# Fitting a nanobody to a VOC family protein

A phenylalanine on one strand of the target, a VOC family protein from Actinomycetes, is ringed by side chains of the starting nanobody. Nearby, the binder's CDR3 loop covers a largely hydrophobic patch.

Target: MIPFDTPDPRRLARWWADRLGAEVVLDADGFFCILAVPGWSTNLGFQLVESPTAGKNRVHLDLGWDEGQEREQGVAAWVDAGAEHLGQRGEADFHWDTFADPDGNQFCISSAH

Starting binder: QVQLQESGGGLVQAGGSLRLSCAASGSLSGYDLLGWYRQAPGKEREQVAGIFSDGSTAYADSVKGRFTISRDNDTVYLQMNSLKPEDTAVYYCAASRFDTGLNPRLYRYWGQGTQVTVSS

The predicted pose of the binder on its target:
Amino acid sequence: MIPFDTPDPRRLARWWADRLGAEVVLDADGFFCILAVPGWSTNLGFQLVESPTAGKNRVHLDLGWDEGQEREQGVAAWVDAGAEHLGQRGEADFHWDTFADPDGNQFCISSAH
Amino acid sequence: QVQLQESGGGLVQAGGSLRLSCAASGSLSGYDLLGWYRQAPGKEREQVAGIFSDGSTAYADSVKGRFTISRDNDTVYLQMNSLKPEDTAVYYCAASRFDTGLNPRLYRYWGQGTQVTVSS
């Protein structure tokens, strides 16, 4: 399990559940949530921490665009859902987009094809 | 399985203080979260405070700055200051263990509860 420290486990877990097409499979009265993502070999966890450590996260998720998803439409959908788009990076033959989730945790989405 | 027994409840005037204790019949070292919960008549049980195995604490917004959870070995405490009539409830201690494998499970054990009544 990969836990996130968050001031609101239910809010952050539900946001990621929507984005990943996943389910919250454990909720300890809002103190701790576990999210099961289809096809993943590990779960995401969300632990209640009133004042999480500030700054850029030292570990981040590296996700892929859905098959057939146009990048501009995908970026718009994540921003509409509450992600912050931080920019596109990469070279001509490999690109990714960096985002922040509602808590400011940075993550990347890249295209496979 | 741990057995939990709360004590220290009672009647107190608004603005007063109480200290709740939760004694365990065994070791609490195998539990990921120790918590205090409360249930007022006709309402759902709600979380009040928790202390995790790493020592971090968390509180419901309605009690922040007034309540303090702490642990000493196999006893959990809730110091309640600046009590309000809205704090009137049965208070429960709970010990939770998380199975964080691919099929997550929550194991939770409850005390019997102690009544706290805050008069205006």

All structures here are computed, and so are the effects on binding; nothing is measured. Residues are numbered sequentially along each chain, not by an antibody scheme. Each round mutates the running best binder, and only improvements are carried forward.

## Round 1

Is the leucine 106 to proline variant predicted to bind worse than the starting design?

Result: Yes, worse. Leu106 in CDR3 rests against the target's Leu26 and Ala28, whereas the variant cannot be placed reliably. Proline probably offers less hydrophobic reach and constrains the loop.

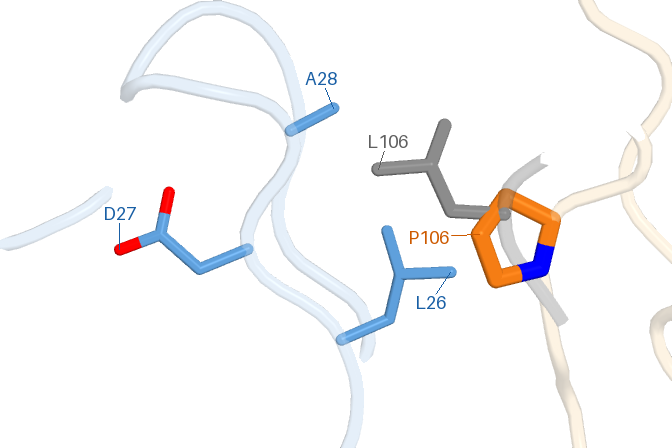
Leucine 106 to proline, with the old side chain gray, the new one orange, and target Leu26, Asp27 and Ala28 blue. Only one of the repeated predictions is pictured each time, with dashes for its possible hydrogen bonds; the text goes by what most predictions agree on, which may be fewer bonds.

## Round 2

How would you characterise the effect of glycine 50 to aspartate with alanine 58 to valine?

Result: Very unfavourable: predicted binding suffers greatly. In CDR2, Gly50 grazes target Phe31, and Ala58 contacts target Phe31 and Leu48. The variant's position is uncertain. Charge or crowding beside the ring could be responsible, but neither mutation is tested alone.

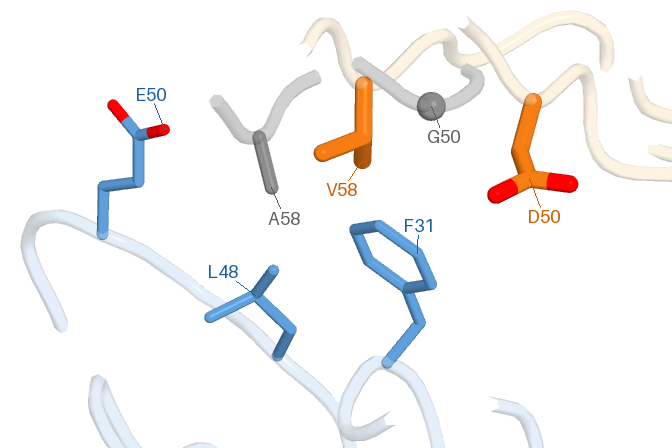
Glycine 50 to aspartate and alanine 58 to valine, with target Phe31, Leu48 and Glu50.

## Round 3

With phenylalanine 52 to leucine and glycine 101 to threonine, would the binder hold on more firmly?

Result: No, it is predicted to hold about as firmly as before. Leu52 keeps the contact with target Phe31 but loses target Gln47. Thr101 preserves a backbone hydrogen bond to target Asn43, and binder Thr100 gains contact with target Ile34, perhaps offsetting the loss.

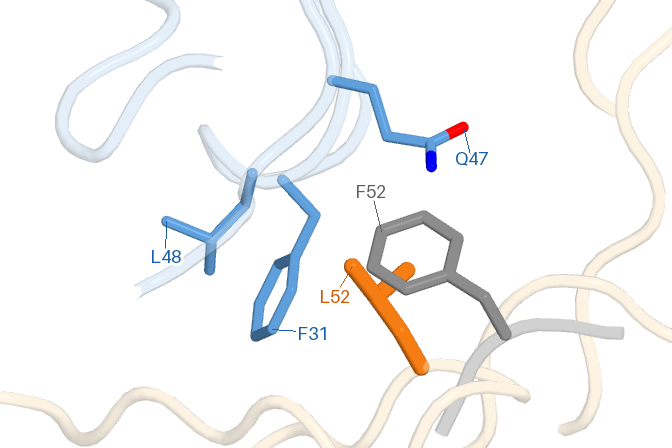
Phenylalanine 52 to leucine, with target Phe31, Gln47 and Leu48.

## Round 4

Could phenylalanine 98 to aspartate cost the binder some of its grip?

Result: Yes, the predicted grip loosens sharply. Phe98 in CDR3 lies against target Ala28 and Phe32, and the variant yields no dependable complex. A short, charged side chain probably cannot cover this nonpolar surface and pays heavily for shedding water there.

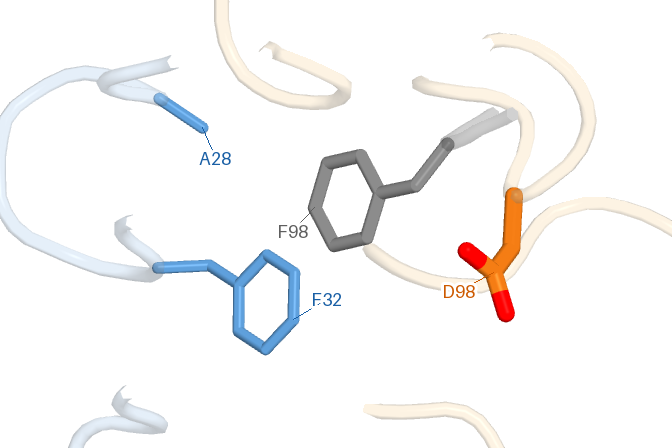
Phenylalanine 98 to aspartate, overlaid on the earlier design's pose, with target Ala28 and Phe32.

## Round 5

Does combining leucine 33 to phenylalanine with phenylalanine 52 to tyrosine give a worse binder than the running best?

Result: Yes, predicted binding is worse. Leu33 in CDR1 and Phe52 in CDR2 both press on target Phe31, with Phe52 also reaching target Gln47. The variant has no clear placement. Both replacements are larger, so either may crowd the target's ring.

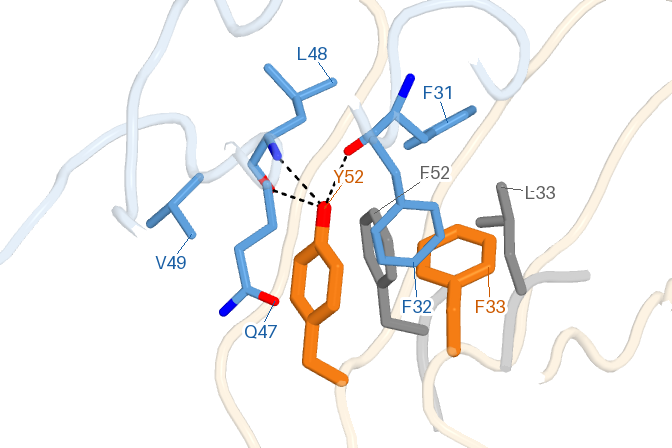
Leucine 33 to phenylalanine and phenylalanine 52 to tyrosine, with target Phe31, Phe32, Gln47, Leu48 and Val49.

## Round 6

What effect does leucine 33 to aspartate have on binding?

Result: A strongly unfavourable one: predicted binding falls steeply. Leu33 gives target Phe31 a hydrophobic partner, and with aspartate the binder finds no convincing fit. A carboxylate is likely a poor neighbour for that ring.

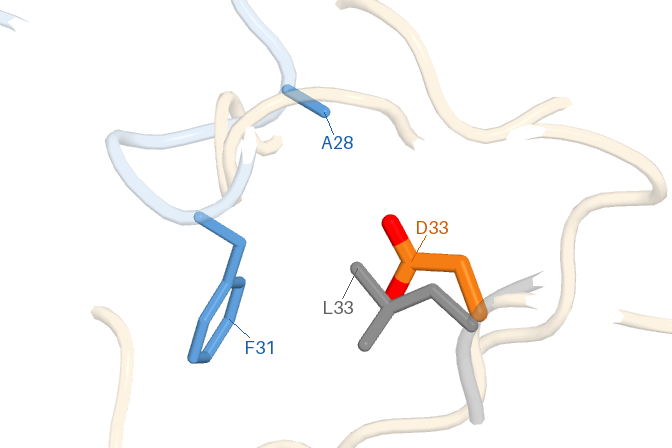
Leucine 33 to aspartate, overlaid on the earlier design's pose, with target Ala28 and Phe31.

## Round 7

Would aspartate 54 to serine and proline 104 to arginine make the binder hold on more firmly?

Result: No, less firmly, according to the prediction. Asp54 only brushes target Gln47, while Pro104 nestles against target Val25, Leu26 and Ile34. The new contacts are uncertain. Arginine seems ill suited to that hydrophobic cluster, though the serine may also contribute.

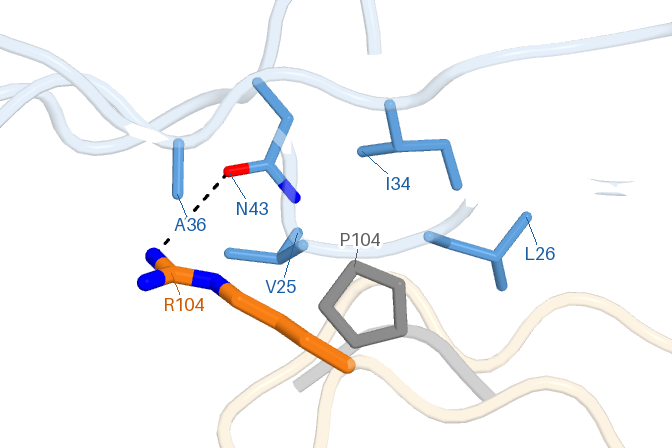
Proline 104 to arginine, with target Val25, Leu26, Ile34, Ala36 and Asn43.

## Round 8

Could leucine 33 to serine with phenylalanine 98 to glutamine weaken the grip?

Result: Yes, the modelled grip is far looser. Polar groups replace Leu33 beside target Phe31 and Phe98 beside target Ala28 and Phe32, and no trustworthy arrangement emerges. Both replacements are uncharged, suggesting that losing hydrophobic contact is harmful even without added charge.

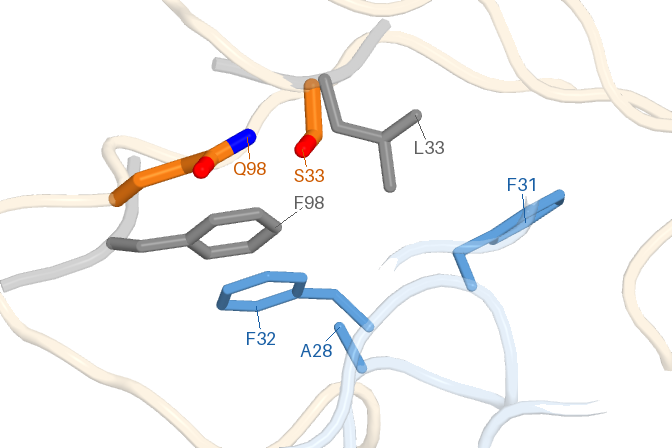
Leucine 33 to serine and phenylalanine 98 to glutamine, overlaid on the earlier design's pose, with target Ala28, Phe31 and Phe32.

## Round 9

Is the serine 96 to leucine variant worse at binding than the running best?

Result: No, it is predicted to be better, and becomes the running best. Ser96 in CDR3 has no lasting target contact, whereas leucine just reaches target Ala28 and Asp29. Such light contact suggests that it fills a gap or steadies the loop.

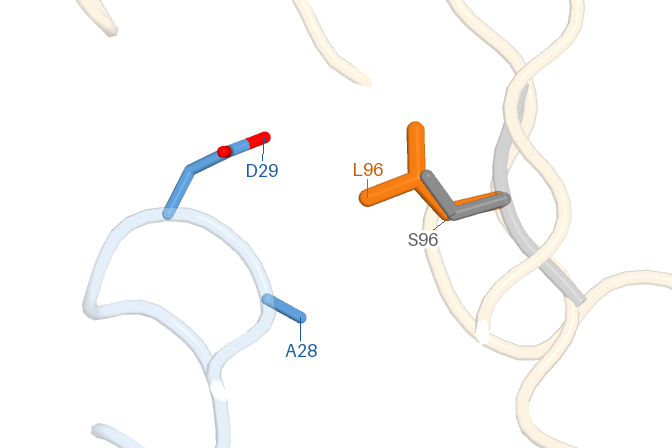
Serine 96 to leucine, with target Ala28 and Asp29.

## Round 10

How would you describe the effect of phenylalanine 52 to leucine with glycine 101 to arginine?

Result: Very unfavourable: computed binding suffers badly. Leu52 keeps target Gln47 but loses target Phe31, the reverse of round 3. Arg101 retains the backbone hydrogen bond to target Asn43. The lost ring contact or the added charge could explain the drop, and Leu96 is now present too, which complicates the comparison.

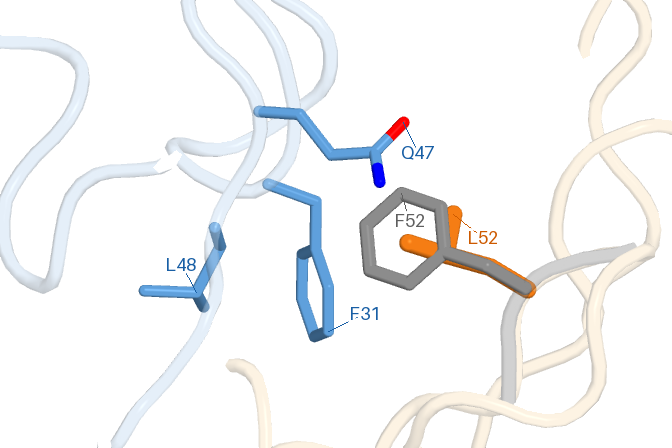
Phenylalanine 52 to leucine, with target Phe31, Gln47 and Leu48.

## Round 11

Given phenylalanine 98 to tryptophan and asparagine 103 to aspartate, would the binder hold on more firmly?

Result: Yes, the predicted hold is firmer, and both mutations are kept. Trp98 retains target Ala28 and Phe32 and adds target Leu26, while binder residue 103 has no stable contact before or after. The broader ring plausibly covers more hydrophobic surface, but this round cannot separate the mutations.

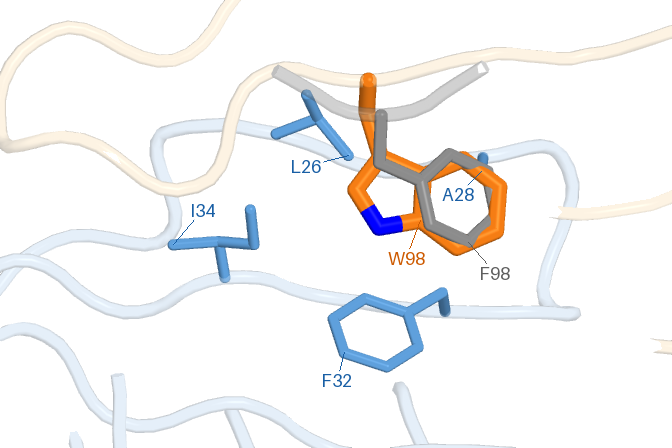
Phenylalanine 98 to tryptophan, with target Leu26, Ala28, Phe32 and Ile34.

## Round 12

Could arginine 97 to glutamate with arginine 105 to lysine cost some grip?

Result: No, the predicted grip stays about as before. Binder residue 97 does not engage the target with either charge, and residue 105 still skims target Leu26. Binder Lys64 loses a salt bridge to target Glu50, apparently at little cost.

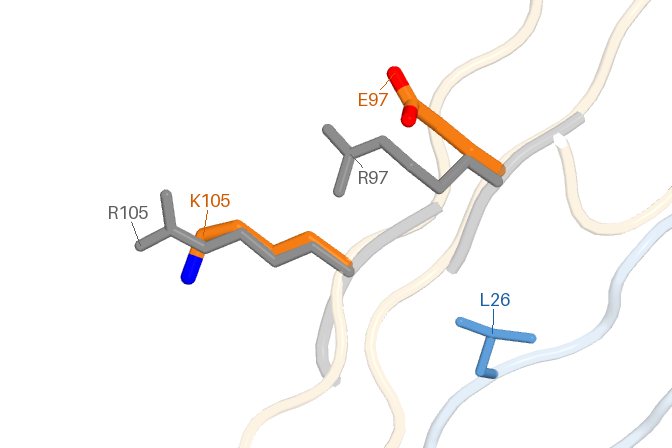
Arginine 97 to glutamate and arginine 105 to lysine, with target Leu26.

## Round 13

Is a variant with serine 56 to glycine and glycine 101 to tyrosine worse at binding than the running best?

Result: No, its computed binding is better, and both mutations carry forward. Gly56 gives up serine's hydrogen bond to target Gln47, while Tyr101 keeps the backbone bond to target Asn43. Binder Leu102 gains its own backbone bond to Asn43 and contact with target Ser41. CDR3 may be seated better, through either mutation or both.

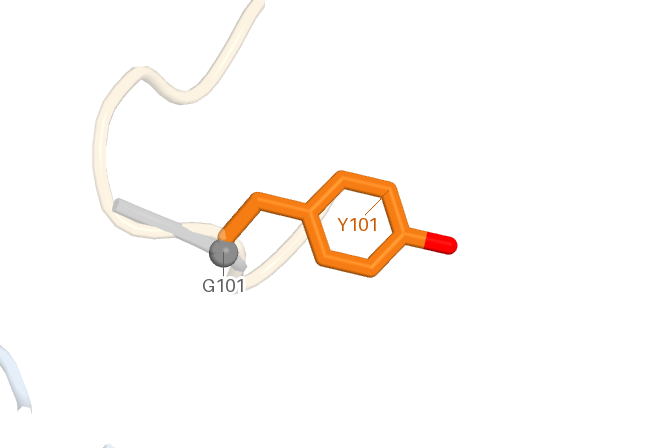
Glycine 101 to tyrosine, with no target residue close enough to draw.

## Round 14

What is the effect of arginine 105 to lysine with tyrosine 107 to threonine?

Result: Neutral: predicted binding is essentially unaltered. Lysine grazes target Leu26 as arginine does, and neither side chain at binder position 107 keeps a target contact. Both positions seem peripheral.

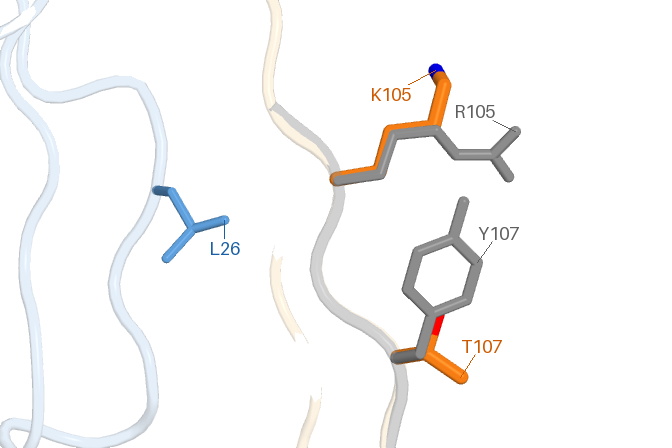
Arginine 105 to lysine and tyrosine 107 to threonine, with target Leu26.

## Round 15

Would aspartate 32 to asparagine give the binder a firmer hold?

Result: No, the expected hold is about the same. This CDR1 position has no consistent target partner in either form, which probably explains why removing its charge matters little.

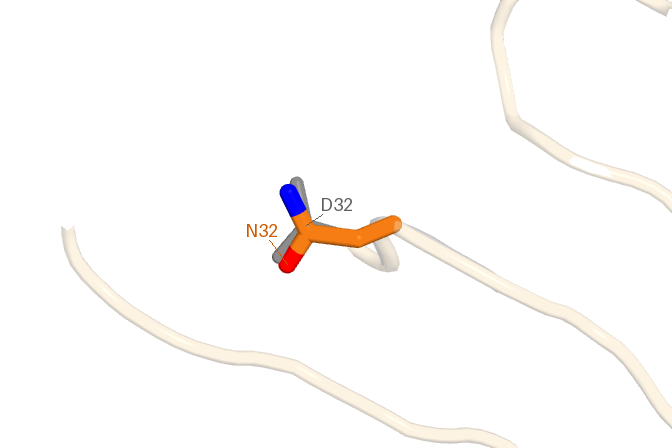
Aspartate 32 to asparagine, with no target residue near enough to show.

## Round 16

Could arginine 97 to glutamate with tyrosine 107 to threonine loosen the grip?

Result: No, the modelled grip is much as before. Neither position steadily touches the target before or after, consistent with the tolerance seen in rounds 12 and 14.

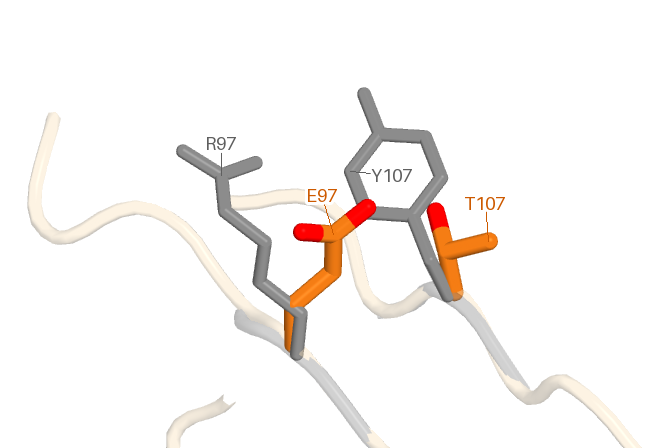
Arginine 97 to glutamate and tyrosine 107 to threonine, with no target residue close enough to draw.

## Round 17

Is the tyrosine 31 to phenylalanine variant worse at binding than the running best?

Result: No, they are predicted to be comparable. The binder's residue 31, in CDR1, lacks a persistent target contact with either ring, so its hydroxyl appears dispensable.

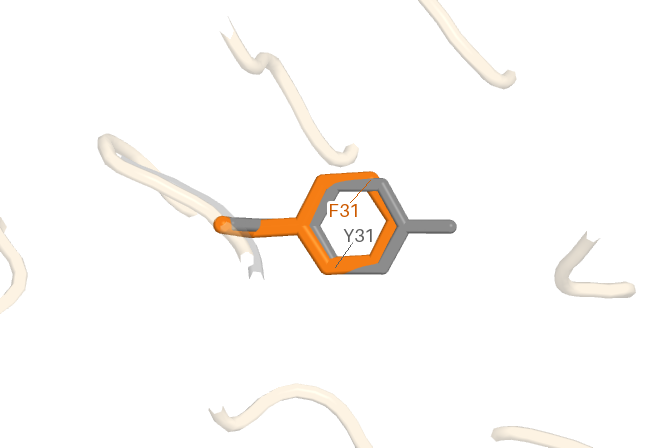
Binder tyrosine 31 to phenylalanine, with no target residue near enough to show.

## Round 18

How would you characterise the effect of tryptophan 98 to phenylalanine?

Result: Strongly unfavourable: predicted binding suffers greatly. Phenylalanine still touches target Leu26, Ala28 and Phe32, while target Phe31 loses binder Tyr37 and gains binder Ala58. These contacts do not readily explain so large a drop. Because binder Asp103 stays, however, this reversal isolates tryptophan's value in the running best.

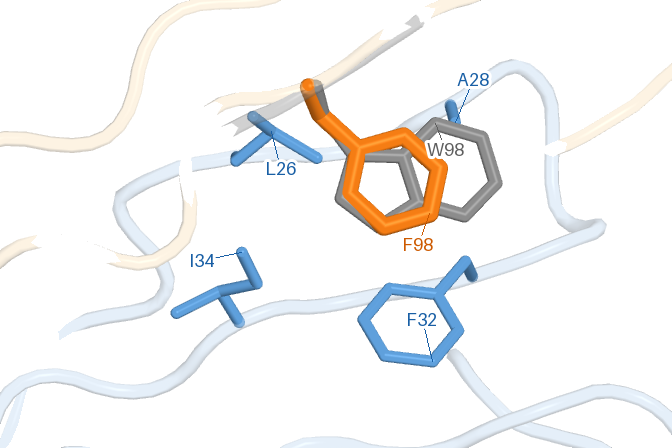
Tryptophan 98 to phenylalanine, with target Leu26, Ala28, Phe32 and Ile34.

## Round 19

With leucine 96 to methionine and leucine 106 to proline, would the binder hold on more firmly?

Result: No, the predicted hold is far weaker. Met96 brushes target Ala28 but no longer Asp29, and Pro106 loses leucine's contacts with target Leu26 and Ala28. Elsewhere, binder Phe52, Ala58 and Thr100 part from target Leu48, Glu50 and Met1, respectively, while binder Ala58, Trp98 and Tyr107 pick up target Phe31, Ile34 and Leu26. Round 1 makes proline a likely cause, though methionine may contribute.

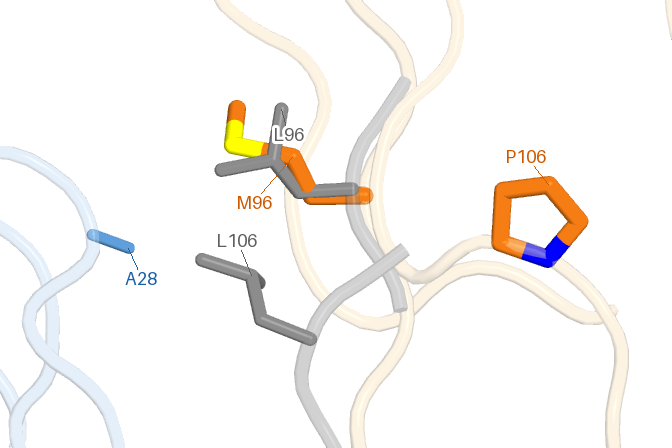
Leucine 96 to methionine and leucine 106 to proline, with target Ala28 and the old binder overlaid on the new pose.

## The overall best design

The design from round 13 is the overall best, with a confidently modelled interface and far better predicted binding than the start. It carries serine 56 to glycine, serine 96 to leucine, phenylalanine 98 to tryptophan, glycine 101 to tyrosine and asparagine 103 to aspartate.

Final binder: QVQLQESGGGLVQAGGSLRLSCAASGSLSGYDLLGWYRQAPGKEREQVAGIFSDGGTAYADSVKGRFTISRDNDTVYLQMNSLKPEDTAVYYCAALRWDTYLDPRLYRYWGQGTQVTVSS

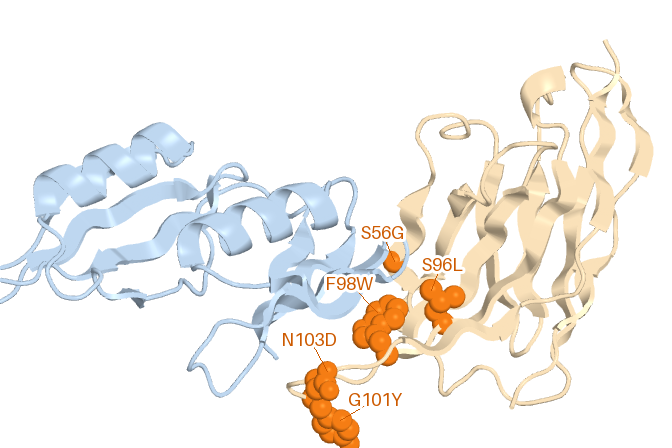
The final complex, with the target pale blue, the binder pale orange and side chains that differ from the start as orange spheres.

## What this target wants

The predictions favour a hydrophobic surround for target Phe31, supplied by binder Leu33, Tyr37 and Phe52 alongside binder Gln47. Over the target patch of Val25, Leu26, Ala28, Phe32 and Ile34, they favour a broad aromatic ring at binder position 98, accompanied by Pro104 and Leu106, with leucine at 96 on the edge. Of the retained mutations, only Leu96 and Trp98 are supported individually.

Polar contacts complete the modelled interface. Target Asp29 takes a hydrogen bond from binder Tyr37 and a salt bridge from Arg108, target Glu50 pairs with binder Tyr59 and Lys64, and target Gln47 bonds to binder Asp54. Binder residues 101 and 102 make backbone hydrogen bonds with target Asn43, and tyrosine at 101 is favoured together with glycine at 56.

The predictions argue against aspartate at binder positions 33 or 98, polar residues at both together, and proline at 106. Paired mutations also suggest caution with added charge or bulk around target Phe31, and with arginine at binder positions 101 or 104. The changes tried at binder positions 31, 32, 97, 105 and 107 make little difference to predicted binding.